# Tuning a nanobody against ribosomal protein uL18

The target is bacterial uL18, a protein of the large ribosomal subunit. The site is mostly β-strand, running through target residues Val30, His35, Tyr37, Gln39 and Ile47 to Cys52, with a loop (Val54, Gly55, Lys57) and a helix (Lys74) alongside.

Target sequence: MNHKTRKLSRKIRVSSKVKSVARRPRLHVVRSNKHVYVQIIGGGGKIIASACDVGLKGTKTQKALEVGKIIAGKALKQKVDRIAFDRGAYKFHGRVKAIASGARDAGLQF

The binder is a 114-residue nanobody, starting from: QVQLVETGGGLVQPGGSLRLSCTASGFISNILIMTWYRQAPGKQRELVAVIFAVDGDTNYTDSVRGRFTISRDNTKNMVYLQMNSLKPEDTAVYYCNVDDTPSWGQGTQVTVSS

In silico complex, binder last:
Amino acid sequence: MNHKTRKLSRKIRVSSKVKSVARRPRLHVVRSNKHVYVQIIGGGGKIIASACDVGLKGTKTQKALEVGKIIAGKALKQKVDRIAFDRGAYKFHGRVKAIASGARDAGLQF
Amino acid sequence: QVQLVETGGGLVQPGGSLRLSCTASGFISNILIMTWYRQAPGKQRELVAVIFAVDGDTNYTDSVRGRFTISRDNTKNMVYLQMNSLKPEDTAVYYCNVDDTPSWGQGTQVTVSS
Repeated sequence: MNHKTRKLSRKIRVSSKVKSVARRPRLHVVRSNKHVYVQIIGGGGKIIASACDVGLKGTKTQKALEVGKIIAGKALKQKVDRIAFDRGAYKFHGRVKAIASGARDAGLQF
Repeated sequence: QVQLVETGGGLVQPGGSLRLSCTASGFISNILIMTWYRQAPGKQRELVAVIFAVDGDTNYTDSVRGRFTISRDNTKNMVYLQMNSLKPEDTAVYYCNVDDTPSWGQGTQVTVSS
């Protein structure tokens, strides 16, 4: 058996699997005690869209809902309508849940 | 651990300008967001500006929009805050941060005389 051929085949399989998973963009949430930031990350770590609640009005939950709608609008303009929601290390509560709701309300599927 | 060092603060008259710099060092791979915060005496630390590292998109709190500009050097893990048309209300210690890490630098004092 050719060692170089097996290693190359293994590389191809891993690369193909990573590209397949990475083709579905991720809506990644990063937040602090007072603010929330979101990015849609596509294949190879490419940022497709970003949004945050800085400058928005309302309660923390209302701002998070609006951030969800904003990021969804940006994604749809780039013809991205299906994403994987990635809350990161944060609990799925309050603001994070509101982001997901806003994104779905504006047309993202996940 | 991320280490943050802020420089560029000082004493300036109203209407003046300052440019703050922040160097991030240590373990800093995959930075997504760089931010500036400020803390005035007796107040809580507040977010001032944010830049998303990969696409360069930015946002600002209302009180500084149009006067402050956040930017970064993609090659050196540096972030800047250009502050124009400074007001006494901008007096504070300014801190940078990356990915909202709980680690903070010492900050840099900005004082705008009334």

Numbering is sequential along each chain and follows no antibody scheme. Every mutation is in the binder, and each variant is compared with the parent sequence, the best design so far. All structures and binding changes here are computed predictions, not measurements.

## 1. What does Leu32Met/Phe52Arg do?

Result: The pair is predicted to be deleterious. It puts a flexible side chain in CDR1 and replaces a CDR2 aromatic ring with a positive charge. Neither parent nor variant docks reliably, so contacts cannot explain the drop.

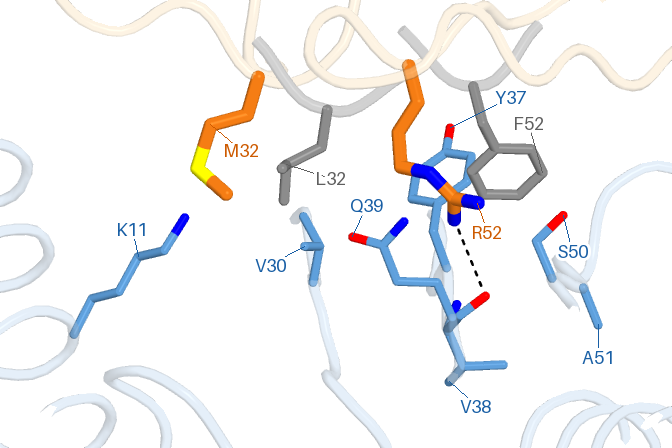
Leu32Met/Phe52Arg near target Tyr37, Gln39 and Ser50, with old side chains gray, new ones orange and target residues blue. Dashes in these pictures mark polar contacts in a single prediction; the description keeps to bonds found in a majority of the models.

## 2. How does Leu32Tyr/Phe52Ile fare?

Result: This combination is also predicted to be deleterious. CDR1 gains a ring and CDR2 loses one, but the binding position remains uncertain and neither mutation can be singled out.

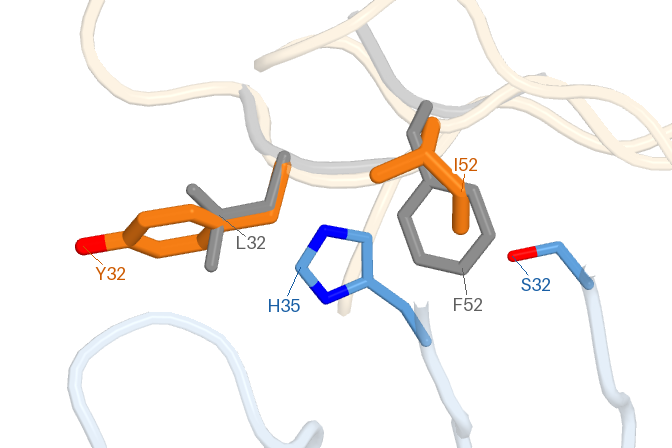
Leu32Tyr/Phe52Ile with target Ser32 and His35, the parent overlaid on the variant.

## 3. What about Ile33Leu/Asp100Glu?

Result: The predicted effect is deleterious. Both mutations are conservative, shifting a branch in CDR1 and lengthening an acid in CDR3. There is still no dependable complex to interpret.

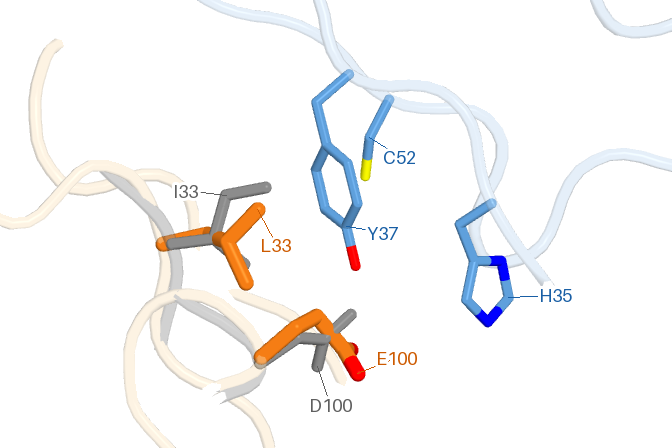
Ile33Leu/Asp100Glu with target His35, Tyr37 and Cys52, the parent overlaid on the variant.

## 4. What happens with Ile33Ser?

Result: Ile33Ser is predicted to be deleterious. A small hydroxyl side chain removes hydrophobic bulk from CDR1, which may matter, though no settled pose supports that guess.

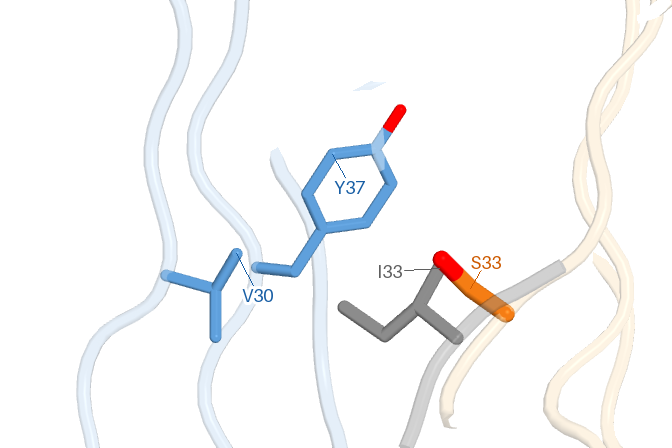
Ile33Ser near target Val30 and Tyr37.

## 5. What does Val50Met change?

Result: The mutation is predicted to be neutral. This CDR2 side chain grows longer but stays nonpolar, and docking remains unresolved. The parent is kept.

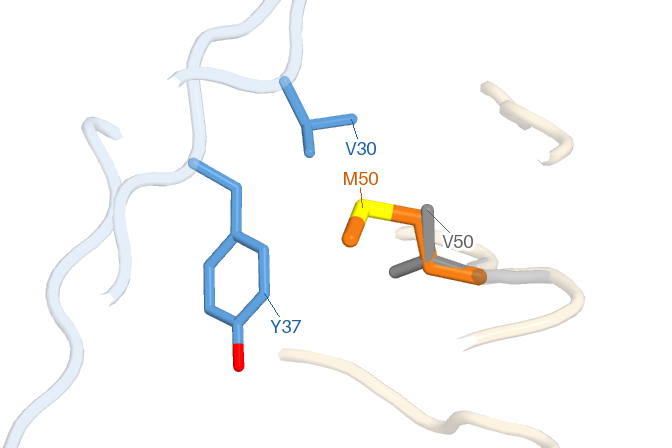
Val50Met with target Val30 and Tyr37, the parent overlaid on the variant.

## 6. How does Phe52Leu compare?

Result: Again the prediction is neutral, and the parent stays. Leucine keeps this CDR2 position hydrophobic, but without a reliable pose, the tie says little about what a formed interface needs.

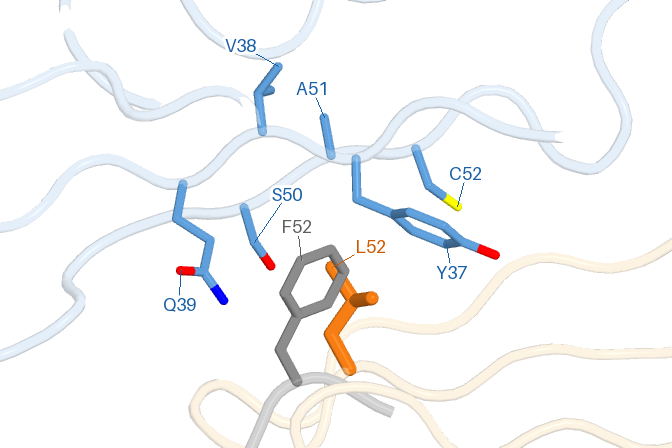
Phe52Leu near target Tyr37, Ser50, Ala51 and Cys52.

## 7. What does Leu32Asn/Gly56Asp do?

Result: The pair is predicted to be strongly beneficial and becomes the parent sequence. For the first time, the nanobody has a well-defined pose.

In CDR1, the new Asn32 rests against target Ile47 and hydrogen-bonds to target Ser50, a bond leucine's side chain cannot make. Asp56, in CDR2, has no consistent target contact, though replacing glycine could restrict the loop's shape. The mutations arrive together, so neither earns sole credit.

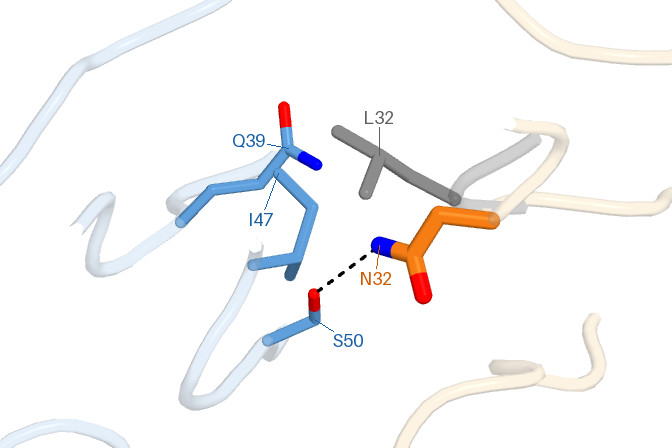
Leu32Asn with target Gln39, Ile47 and Ser50, the parent overlaid on the variant.

## 8. How does Thr35Trp/Phe52Met fare?

Result: This variant is predicted to be strongly deleterious. In CDR1, Trp35 packs against target Tyr37, which threonine only grazes. In CDR2, Met52 keeps Phe52's contacts with target Ser50 and Cys52 but loses Tyr37 and Ala51.

The pose also moves, breaking the bond from binder Asn32 to target Ser50 and separating binder Val54 from target Ile47 and binder Asn59 from target Cys52. The added packing apparently cannot pay for these losses.

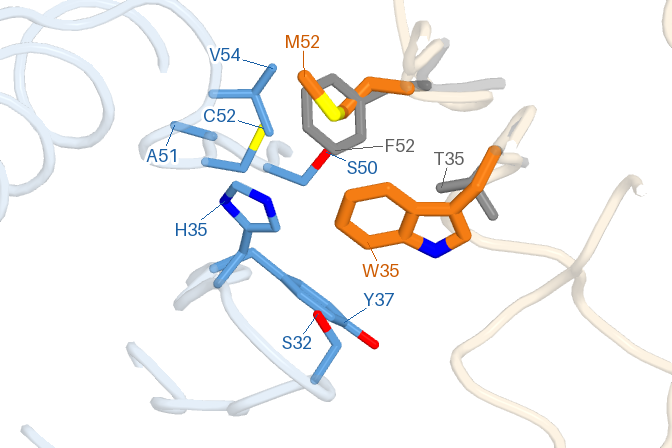
Thr35Trp/Phe52Met near target Tyr37, Ser50, Ala51 and Cys52.

## 9. What about Ile33Val/Asp57Gly?

Result: A strongly deleterious effect is predicted. In the parent, Ile33 lies against target Tyr37, and Asp57 of CDR2 forms a salt bridge with target Lys74. The variant trims the first, removes the second's charge and no longer docks convincingly. Either change could be responsible.

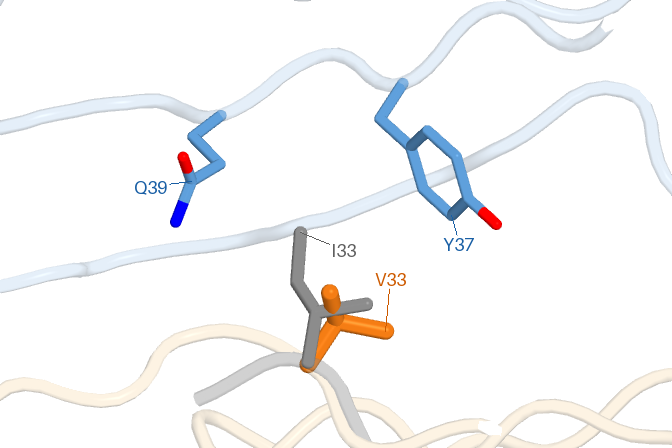
Ile33Val with target Tyr37 and Gln39, the variant overlaid on the parent.

## 10. What does Ile33Val do alone?

Result: It is predicted to be strongly deleterious by itself. Valine is just one carbon smaller, yet the defined pose disappears. Isoleucine's reach toward target Tyr37 seems important, and this mutation could account for variant 9 without any help from Asp57Gly.

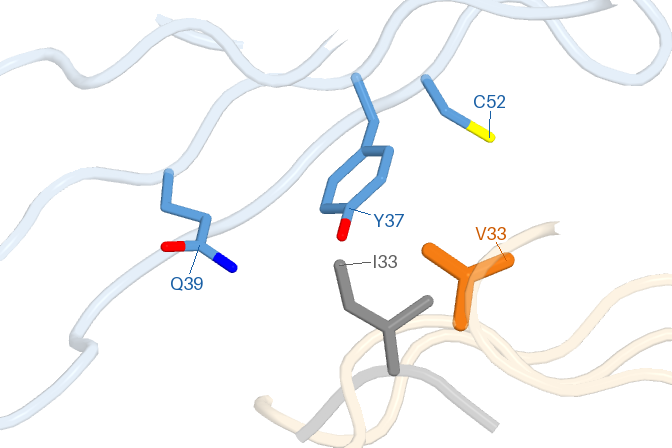
Ile33Val near target Tyr37, Gln39 and Cys52.

## 11. What happens with Asn30His?

Result: The prediction is strongly deleterious. Neither asparagine nor histidine holds a steady target contact from this CDR1 position, so the contacts leave the loss unexplained.

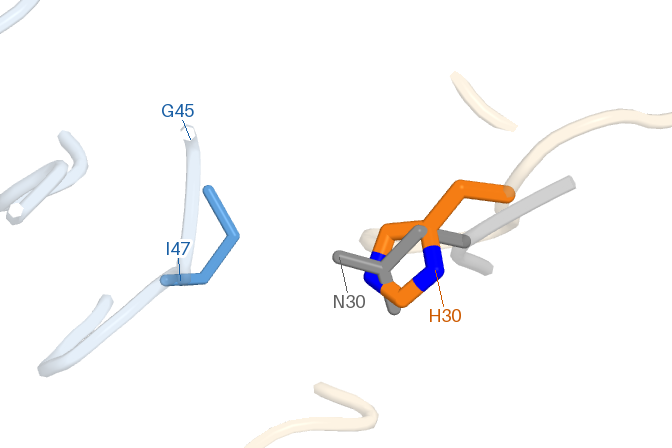
Asn30His near target Gly45 and Ile47.

## 12. How does Asp57Trp compare?

Result: Asp57Trp is predicted to be strongly deleterious. Tryptophan cannot replace the salt bridge to target Lys74, and the pose becomes uncertain. Lost charge, added bulk or both may be the cause.

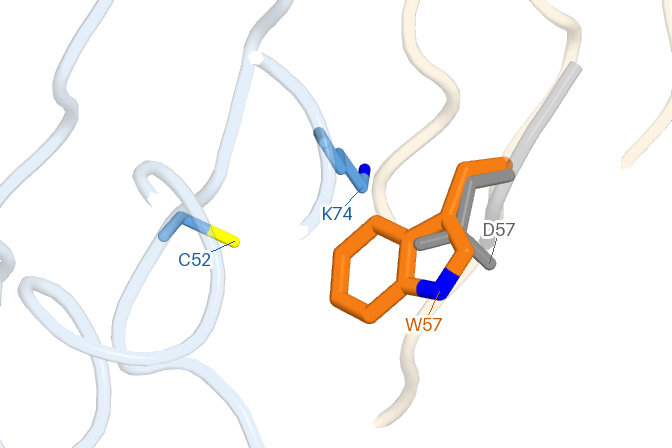
Asp57Trp with target Cys52 and Lys74, the variant overlaid on the parent.

## 13. What does Val54Phe change?

Result: This mutation is predicted to be strongly deleterious. The parent's Val54, in CDR2, nestles against target Ile47, Ile48 and Ala49. With phenylalanine no reliable pose emerges, suggesting that the ring is too large for this hydrophobic patch.

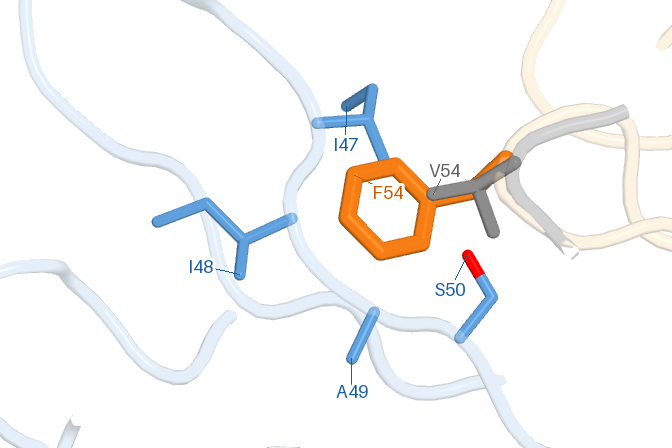
Val54Phe with target Ile47, Ile48 and Ala49, the variant overlaid on the parent.

## 14. What about Ile33Val/Asp57His?

Result: The pair is predicted to be strongly deleterious. It shortens the side chain on target Tyr37 and removes the acid paired with target Lys74, and docking is again unreliable. Since Ile33Val does this alone, histidine's own effect is unknown.

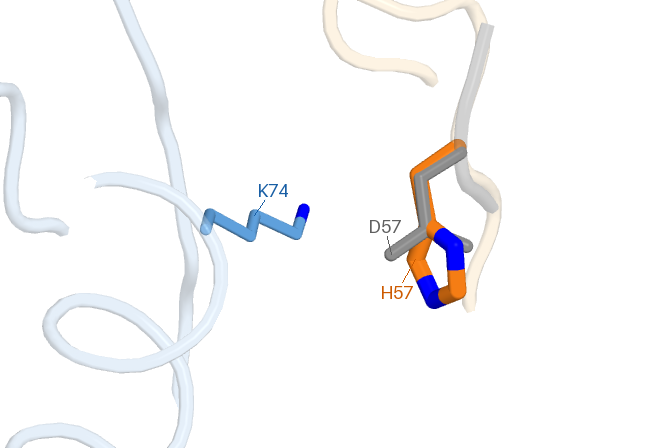
Asp57His with target Lys74, the variant overlaid on the parent.

## 15. What does Asp100Arg do?

Result: Asp100Arg is predicted to be beneficial and is carried forward as the parent sequence. Asp100, in CDR3, has no lasting target contact, whereas arginine reaches target Val30 and Tyr37. Binder Val50 gives up its own contact with Tyr37.

No salt bridge is seen for Arg100, so the gain plausibly comes from laying a long side chain across nonpolar and aromatic surface.

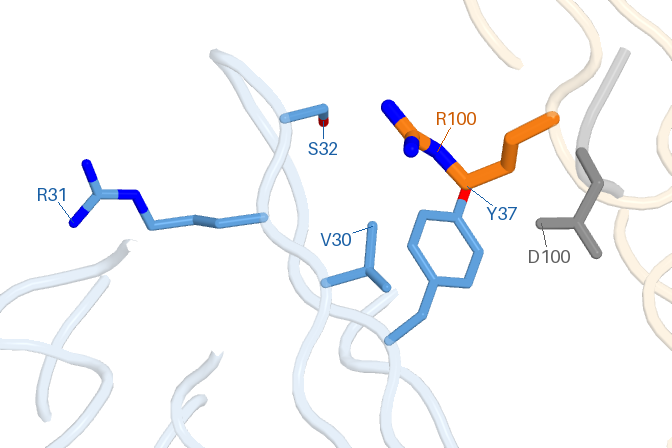
Asp100Arg with target Val30 and Tyr37, the parent overlaid on the variant.

## 16. How does Asn32Tyr/Arg100Asn fare?

Result: The predicted effect is deleterious. Tyr32 still touches target Ile47 but loses the hydrogen bonds that Asn32 makes to target Gln39 and Ser50 in this parent. The shorter Asn100 only brushes target Val30 and Tyr37, while binder Val50 regains its Tyr37 contact. Both losses probably matter, but their shares cannot be separated.

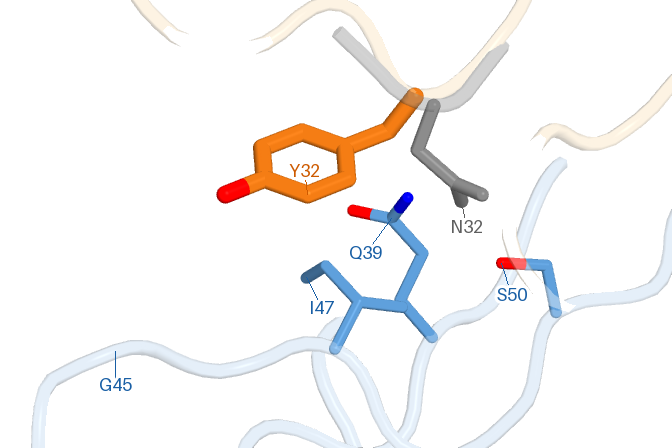
Asn32Tyr near target Gln39, Ile47 and Ser50.

## The best design

Variant 15 is the best overall, carrying Leu32Asn/Gly56Asp/Asp100Arg. It has a confidently modelled interface and is predicted to bind far better than the starting nanobody.

Final sequence: QVQLVETGGGLVQPGGSLRLSCTASGFISNINIMTWYRQAPGKQRELVAVIFAVDDDTNYTDSVRGRFTISRDNTKNMVYLQMNSLKPEDTAVYYCNVDRTPSWGQGTQVTVSS

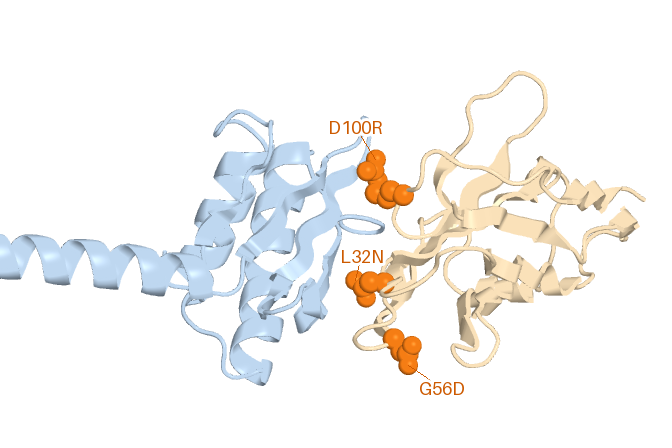
The final complex, with the target pale blue, the binder pale orange and side chains that differ from the start as orange spheres.

## What uL18 wants from a binder

The predictions favor close-fitting side chains along the target's strands. In CDR1, that means a small polar Asn32 bonding to target Gln39 and Ser50, and a full-length Ile33 against target Tyr37 and Gln39. In CDR2, Phe52 covers target Ser50 to Cys52, and a compact Val54 fits against target Ile47 to Ala49. In CDR3, the long Arg100 reaches target Val30 and Tyr37.

Around that core, the modelled interface uses acids to meet lysines: binder Asp55 and Asp57 pair with target Lys74, and framework Asp62 with target Lys57. Binder Leu47, Val50 and Asn59 pack around target Val54, while binder Asn59 and Arg65 hydrogen-bond to that loop's backbone. Of these outer positions, only 57 is varied once the pose is established.

The predictions argue against shortening binder Ile33, placing large rings at binder positions 54 or 57, and trading established contacts for extra bulk. They also favor keeping binder Asn30, a reminder that a residue without a steady target contact is not necessarily free to change.